Designing a minibinder against YbeY

The target is YbeY from Pseudomonadota, an endoribonuclease involved in ribosomal RNA maturation. The site spans a helix, the neighbouring strands and a loop, where exposed hydrophobic side chains lie among charged and polar ones.

Target sequence: MDNAIEVQLSLDDELVPDGPRITAWVDCALKSVQKRAVSITVRVVTQDEMQNLNVRFRNQNSATNVLSFPSDNFGSQRTGVSGDIVVCSVVVQTEAQEQNKAADAHWAHIIIHGVLHLCGYDHITDAVATDMESLEVLILRQLGFPDPYQLR

Starting binder, 68 residues: MLNDEQMAILDEFIASPDFKAKAKTLSKERQGELKLSLYYLYKKLLDKGIDSKEEVVAAFKRRIANVN

Modelled complex:
Amino acid sequence: MDNAIEVQLSLDDELVPDGPRITAWVDCALKSVQKRAVSITVRVVTQDEMQNLNVRFRNQNSATNVLSFPSDNFGSQRTGVSGDIVVCSVVVQTEAQEQNKAADAHWAHIIIHGVLHLCGYDHITDAVATDMESLEVLILRQLGFPDPYQLR
Amino acid sequence: MLNDEQMAILDEFIASPDFKAKAKTLSKERQGELKLSLYYLYKKLLDKGIDSKEEVVAAFKRRIANVN
């Protein structure tokens, strides 16, 4: 059964991965956790947009790299996943540079991170964080990317 | 960005009894995330040519009904 994934880019920026590439990363993450997209939208937004909305709605005076907005019950017994992933391109690019990571590797990690949150994973405790990080590493390896949590 | 009229529609819904009832079940952080989710839902509806207040508010109600 096909995944229903939409990618919305606010800017046609050569440094932002294209829609098919983002879709492939979302597909890989879902397959790895045996989930299916009923309706997932990935939105790439500007820093100004994210910062303005964070101030207005979240009382935060900064942009964040990614936010996930699930549309179904967390921990649902069904394999269907719906929601929105909102990614701030400038923050992701800046983080990649600051962390000395390849831009495409960091983008893939952020997208996968957002998908796992839609699927009900989190890292509130150290034990739960280890499970989620292990899945991220596994998925990234399948896509040909290095482990983002190692310093080598 | 939503324009002023569109933002006013969103703000009106956030102040509505429907939203407030759902918000009481959520942490402050989750409330902010939900508000932001409605903003992006509105943009998605506009991209699809759906811009009437009635249709937008109906979509908002469906979105908050699916959040726990």
């Amino acid at each position: 059964m096909d995944n229903a994934i939409e990618v919305q880019l606010s800017l046609d920026d050569e440094l932002v991965p294209d829609g098919p590439r983002i879709t492939a990363w979302v597909d890989c993450a879902l397959k790895s956790v045996q989930k299916r997209a009923v309706s997932i939208t990935v939105r790439v937004v500007t820093q100004d947009e994210m910062q303005n909305l964070n101030v207005r709605f979240r009382n935060q005076n900064s942009a964040t790299n990614v936010l996930s907005f699930p549309s179904d019950n967390f921990g649902s017994q069904r394999t269907g996943v719906s929601g929105d992933i909102v990614v701030c391109s400038v923050v992701v690019q800046t983080e990649a540079q600051e962390q000395n990571k390849a831009a495409d590797a960091h983008w893939a990690h952020i997208i996968i991170h957002g998908v796992l949150h839609l699927c009900g994973y989190d890292h509130i405790t150290d034990a739960v964080a280890t499970d989620m990080e292990s899945l991220e590493v596994l998925i990234l390896r399948q896509l040909g990317f290095p482990d983002p949590y190692q310093l080598r | 960005m939503l324009n002023d009229e569109q933002m006013a529609i969103l703000d009106e819904f956030i102040a509505s009894p429907d939203f407030k009832a759902k918000a009481k079940t959520l942490s402050k952080e989750r409330q902010g995330e939900l508000k932001l989710s409605l903003y992006y839902l509105y943009k998605k509806l506009l991209d699809k040519g759906i811009d009437s207040k009635e249709e937008v508010v109906a979509a908002f109600k469906r979105r908050i009904a699916n959040v726990n």

At the start, the binder's third helix lays Lys35, Leu36, Ser37, Tyr39 and Tyr40 across a patch formed by target Leu53, Phe57, Phe69 and Val86. Its first helix meets target Arg56 and Phe57. All structures here are computed, and each reported effect comes from a prediction of the interface rather than a measurement. Mutations always refer to the binder, and each round is compared with the current lead, initially the starting design.

1. What's the predicted binding verdict on L36I with S52E? Result: Indifferent, with no real change. In the third helix, binder Ile36 touches target Leu53, Phe57, Arg58 and Phe69, just as leucine does. Binder position 52 lies in a loop and makes no lasting contact as either serine or glutamate. Neither mutation is kept.

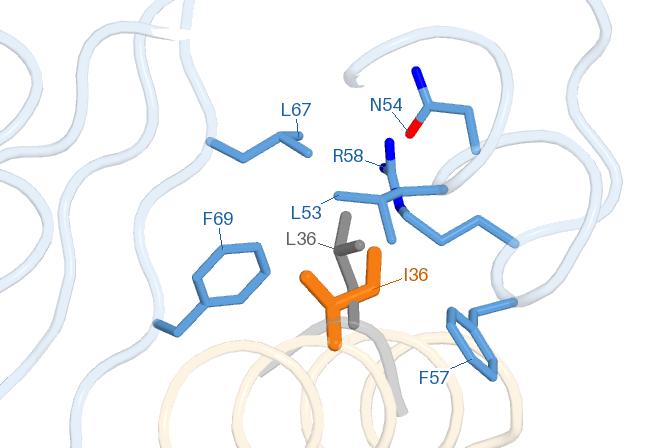
L36I beside target Leu53, Phe57, Arg58 and Phe69, with the old side chain in gray, the new one in orange and target residues in blue. In every panel, a dashed line is a polar contact in that particular model; only those that persist from model to model count as bonds in the text.

2. Does L10W strengthen or weaken the modelled complex? Result: It weakens it greatly. Binder Leu10, in the first helix, rests against target Phe57, and with tryptophan the binder can no longer be placed reliably. A plausible reading is that the large indole ring does not fit among the other binder side chains surrounding Phe57. Leu10 stays.

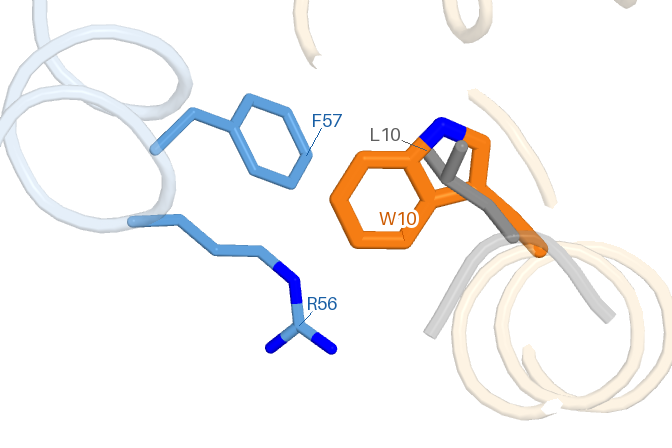
L10W beside target Arg56 and Phe57.

3. Is the M7Y variant expected to bind the target worse? Result: Yes, worse. Methionine and tyrosine at this first-helix position both lie against target Arg56, so the contacts do not explain the loss. A flexible methionine may follow the arginine's long side chain better than a rigid ring can. The mutation is dropped.

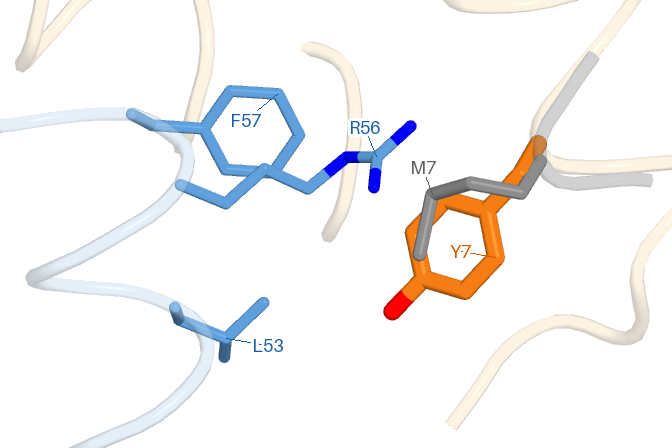
M7Y with target Leu53, Arg56 and Phe57.

4. Does the variant with G32S and S37T still hold onto the target as well as before? Result: No, it is predicted to hold on less well. In the third helix, binder Gly32 grazes target Phe57 and Arg58, while binder Ser37 sits against target Phe69. The variant has no dependable bound arrangement. Both mutations add bulk close to the target, so crowding is possible, but their effects cannot be separated. Neither is kept.

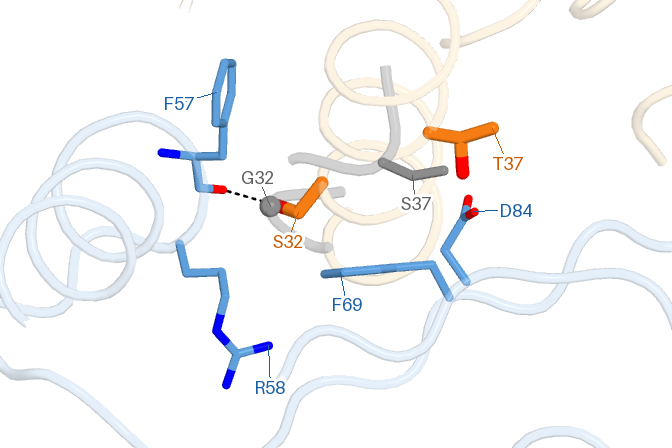
G32S and S37T with target Phe57, Arg58, Phe69 and Asp84.

5. Do E33L and F60L make the binder–target association less stable? Result: No, the computed association becomes more stable. Binder Glu33, in the third helix, only brushes target Arg58 and Phe69, whereas Leu33 settles against Arg58, perhaps using the hydrocarbon part of the arginine. Binder position 60, in the fourth helix, has no regular target contact before or after, though it could affect the binder's own packing. Either mutation may contribute, and both pass into the new lead.

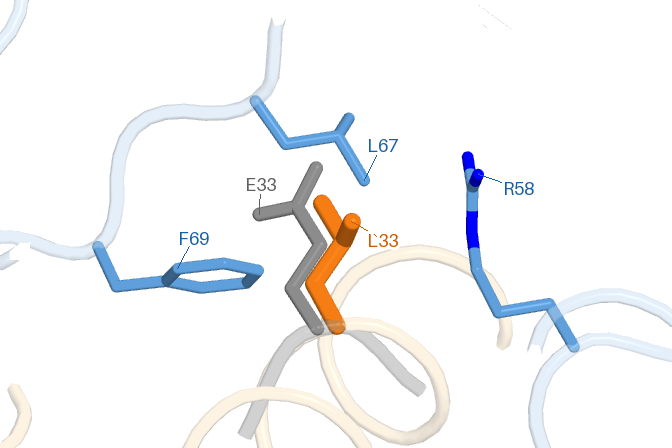
E33L beside target Arg58, Leu67 and Phe69.

6. What's the binding verdict on L33M with K43Y? Result: Unfavorable, with weaker predicted binding. Binder Met33 keeps the contact with target Arg58 and also reaches Leu67 and Phe69. Further along the third helix, binder Lys43, which pairs with target Glu49 in the starting design, sits near the similarly charged target Arg43 in the current lead. Tyrosine replaces that apparent repulsion with packing, but the salt bridge from binder Asp47 to target Arg43 disappears. That loss may outweigh the added contacts, and the pair is dropped.

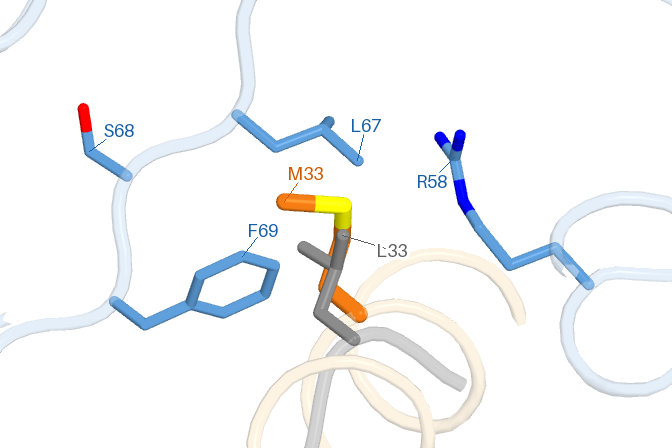
L33M beside target Arg58, Leu67 and Phe69.

7. Do K35L and K43L strengthen or weaken the complex with the target? Result: They weaken it in the prediction. Binder Leu35 lies against target Phe57 as the lysine does, while binder Leu43 makes only glancing contact with target Arg43. Removing a positive charge from beside that arginine again brings no net gain, although a second mutation again clouds the comparison. The lysines may suit partly exposed positions better than leucines do, and both stay.

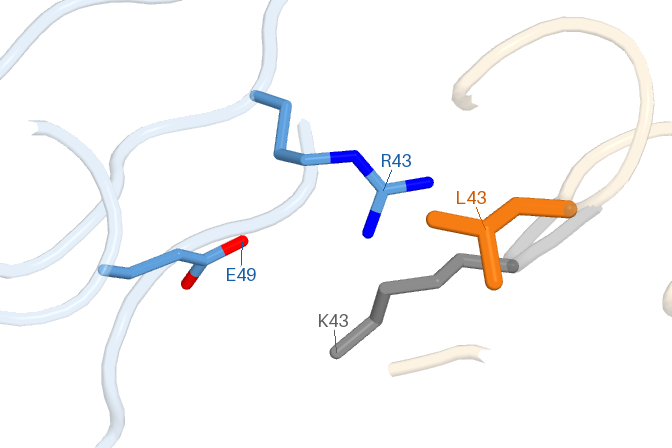
K43L with target Arg43 and Glu49.

8. Is the L26K variant going to bind the target worse? Result: No, it is expected to bind about equally. Binder position 26 lies in a loop, and neither side chain keeps contact with the target. That probably explains why exchanging a hydrophobic residue for a charged one matters so little. The current lead is unchanged.

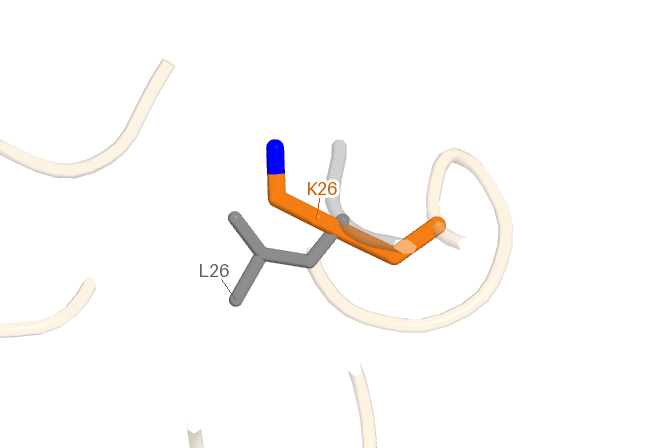
L26K, with no target residue near enough to be drawn.

9. Does the variant with G32S and D47L hold onto the target as well as the current lead? Result: No, its predicted hold is far weaker. Binder Asp47, in the third helix, forms a hydrogen bond with target Gln8 and a salt bridge with target Arg43, and a leucine side chain can make neither. The variant also has no reliable placement, as in round 4, which shares G32S. Lost polar contacts, crowding at binder position 32, or both could be responsible. Both mutations are discarded.

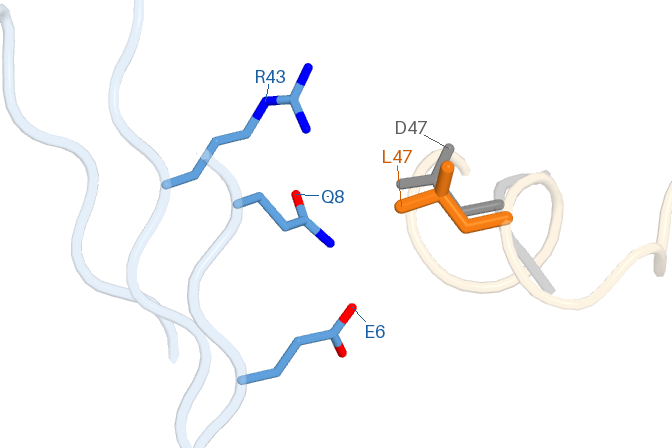
D47L with target Glu6, Gln8 and Arg43.

10. Does S37M make the binder–target association less stable? Result: Yes, the modelled association becomes less stable. Binder Met37 meets target Phe69 as serine does, and binder Tyr39 even gains a hydrogen bond to target Glu49, so the contacts leave the decline unexplained. Together with the threonine in round 4, this suggests that a small side chain suits the position. Ser37 stays.

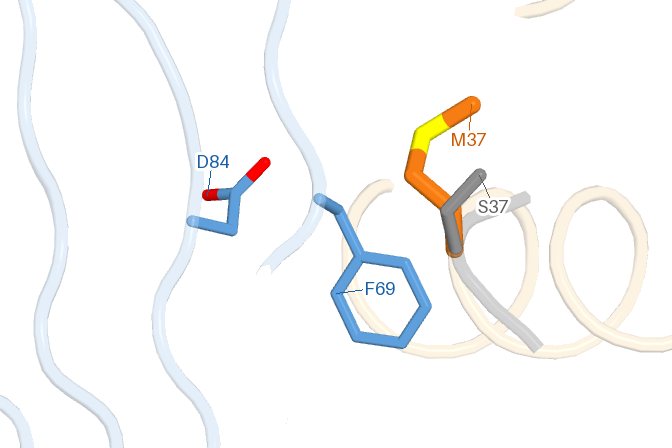
S37M beside target Phe69 and Asp84.

11. What's the binding verdict on L33M with N66Y? Result: Indifferent, with no real change predicted. Binder Met33 again adds target Leu67 and Phe69 to its contact with Arg58. In the fourth helix, binder Asn66 lightly touches target Asp72, while tyrosine finds no consistent partner. Unless the two effects cancel, methionine's longer reach adds little. This also makes K43Y the likelier cause of the loss in round 6, without proving it. Neither mutation is kept.

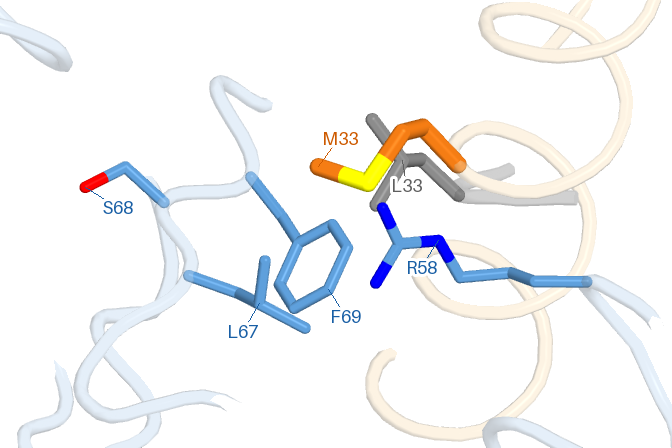
L33M with target Arg58, Leu67, Ser68 and Phe69.

12. Does Y40F strengthen or weaken the predicted complex? Result: It does neither. Binder Tyr40, in the third helix, lies against target Arg43, Leu53 and Val86 and forms a hydrogen bond with target Glu49. Phenylalanine lacks the hydroxyl but keeps the packing and adds target Val45 and Phe69, while binder Tyr39 picks up a hydrogen bond to Glu49. The ring seems to matter more than the hydroxyl, at least when a neighbour can compensate. The current lead retains Tyr40.

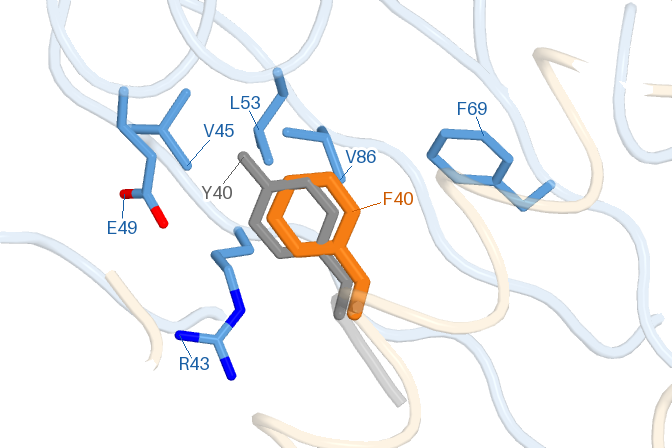
Y40F among target Arg43, Val45, Glu49, Leu53, Phe69 and Val86.

13. Is the variant with M7W and Y39K expected to bind the target worse? Result: Yes, far worse. In the current lead, binder Met7 touches target Arg56, and binder Tyr39 covers target Leu53 and Phe57. The variant yields no trustworthy bound structure. Lysine would bring a charge onto a hydrophobic patch, and tryptophan may share the difficulty of tyrosine in round 3, so either could do harm. Both are dropped.

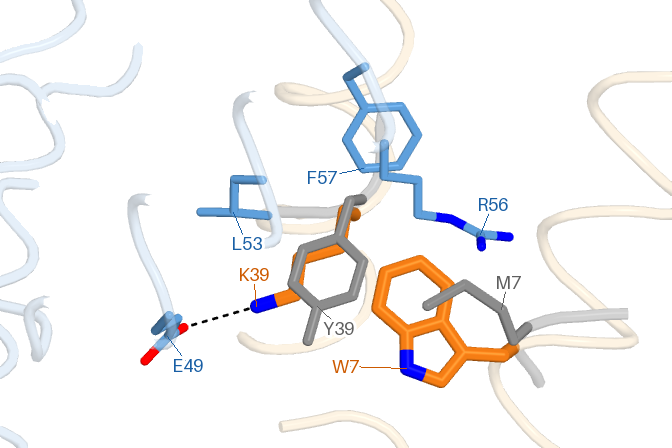
Y39K and M7W with target Glu49, Leu53, Arg56 and Phe57.

14. Does the K44R variant still hold onto the target as well as before? Result: Yes, and it is predicted to hold on far better. Binder Lys44, in the third helix, only skims target Ser39, Thr41 and Asp84 on the strands. Arginine forms hydrogen bonds to the backbone of target Ser39 and Gly83 and to the Ser39 side chain, rests against Gly83, and makes a salt bridge with Asp84. Since the charge is unchanged, the gain probably comes from the longer reach and flat guanidinium group, which can donate hydrogen bonds in several directions. K44R joins E33L and F60L in the current lead.

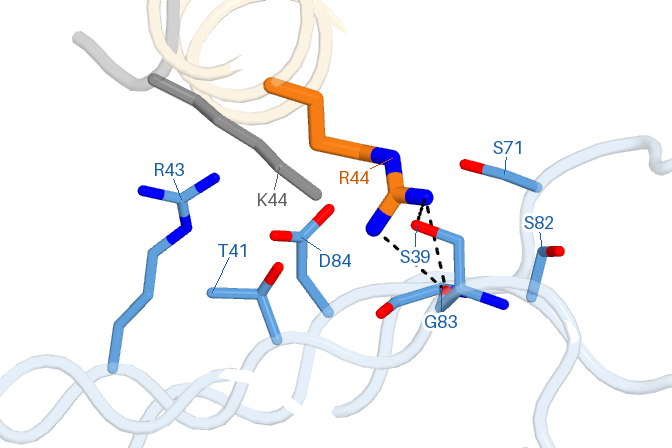
K44R among target Ser39, Thr41, Gly83 and Asp84.

15. Do Y39M and Y40M make the binder–target association less stable? Result: Yes, the computed association becomes much less stable. Binder Met39 still touches target Leu53 and Phe57. Binder Met40 keeps target Phe69 and Val86 and adds Asp84, but gives up Arg43 and Leu53. Elsewhere, binder Ile14 leaves target Phe57, and binder Asp47 loses its salt bridge to target Arg43. New contacts from binder Met1 to target Arg43, and from binder Leu36 to target Phe57 and Arg58, do not make up the difference. Flexible chains seem a poor substitute for at least one of the rings, and both tyrosines stay.

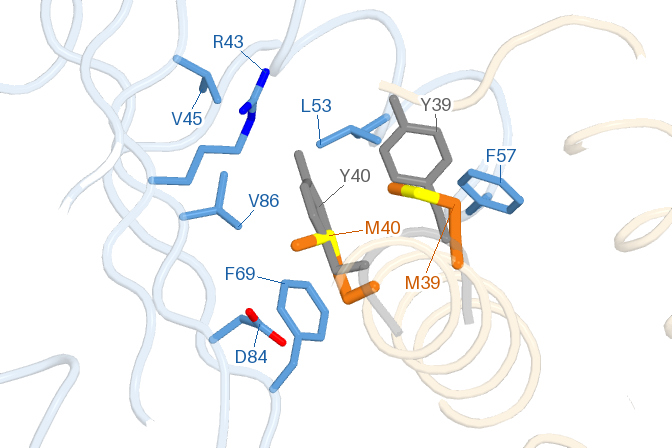
Y39M and Y40M with target Arg43, Leu53, Phe57, Phe69, Asp84 and Val86.

16. What's the binding verdict on L36I alone? Result: Unfavorable, with weaker predicted binding. In the current lead, binder Leu36 touches target Leu53 and Phe69, and isoleucine adds Phe57 and Arg58. Binder Tyr40 and Lys43 gain a hydrogen bond and a salt bridge, respectively, to target Glu49, and binder Arg44 gains a hydrogen bond to target Thr41. Only the hydrogen bond from binder Asn66 to target Asp72 is lost, so the contacts do not readily explain the outcome. Isoleucine branches nearer the backbone and may shift the helix in a way that the design in round 1 tolerates and this one does not. Leu36 stays.

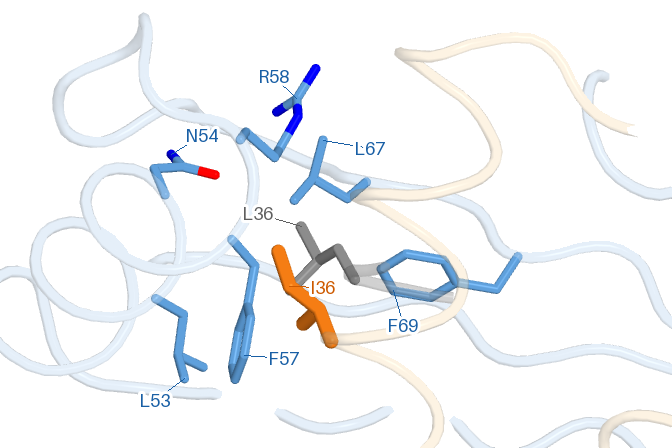
L36I beside target Leu53, Phe57, Arg58 and Phe69.

The best design overall is the lead from round 14, carrying E33L, K44R and F60L. It is predicted to bind far better than the start, and its interface is modelled with confidence.

Final binder sequence: MLNDEQMAILDEFIASPDFKAKAKTLSKERQGLLKLSLYYLYKRLLDKGIDSKEEVVAALKRRIANVN

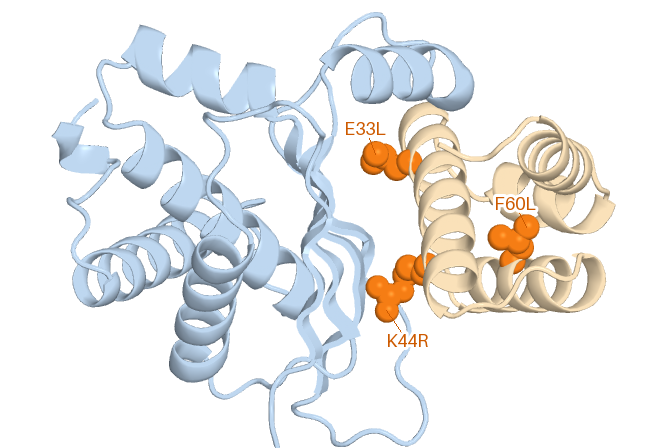
The whole final complex, with the target in pale blue, the binder in pale orange and the side chains changed by E33L, K44R and F60L as orange spheres.

The predictions favor a binder helix that covers target Leu53, Phe57, Phe69 and Val86 with leucine at position 36 and aromatic rings at 39 and 40, where position 40 accepts tyrosine or phenylalanine. From the first helix, binder Leu10 and Ile14 help enclose target Phe57, while binder Met7 and Asp11 meet target Arg56. Leucines at binder positions 33 and 60 are favored as a pair. On the target's polar strands, the clearest preference is for binder Arg44 facing target Ser39, Gly83 and Asp84, with binder Asp47 nearby pairing with target Arg43.

The predictions disfavor tyrosine at binder position 7, tryptophan at 10, methionine at 37 and, in the best design, isoleucine at 36. Less certainly, because the mutations come in pairs, they argue against enlarging binder Gly32, removing the rings at 39 and 40, or replacing the charges at 35, 43 and 47 with hydrophobic side chains. Added contacts alone are a poor guide to predicted binding at this site.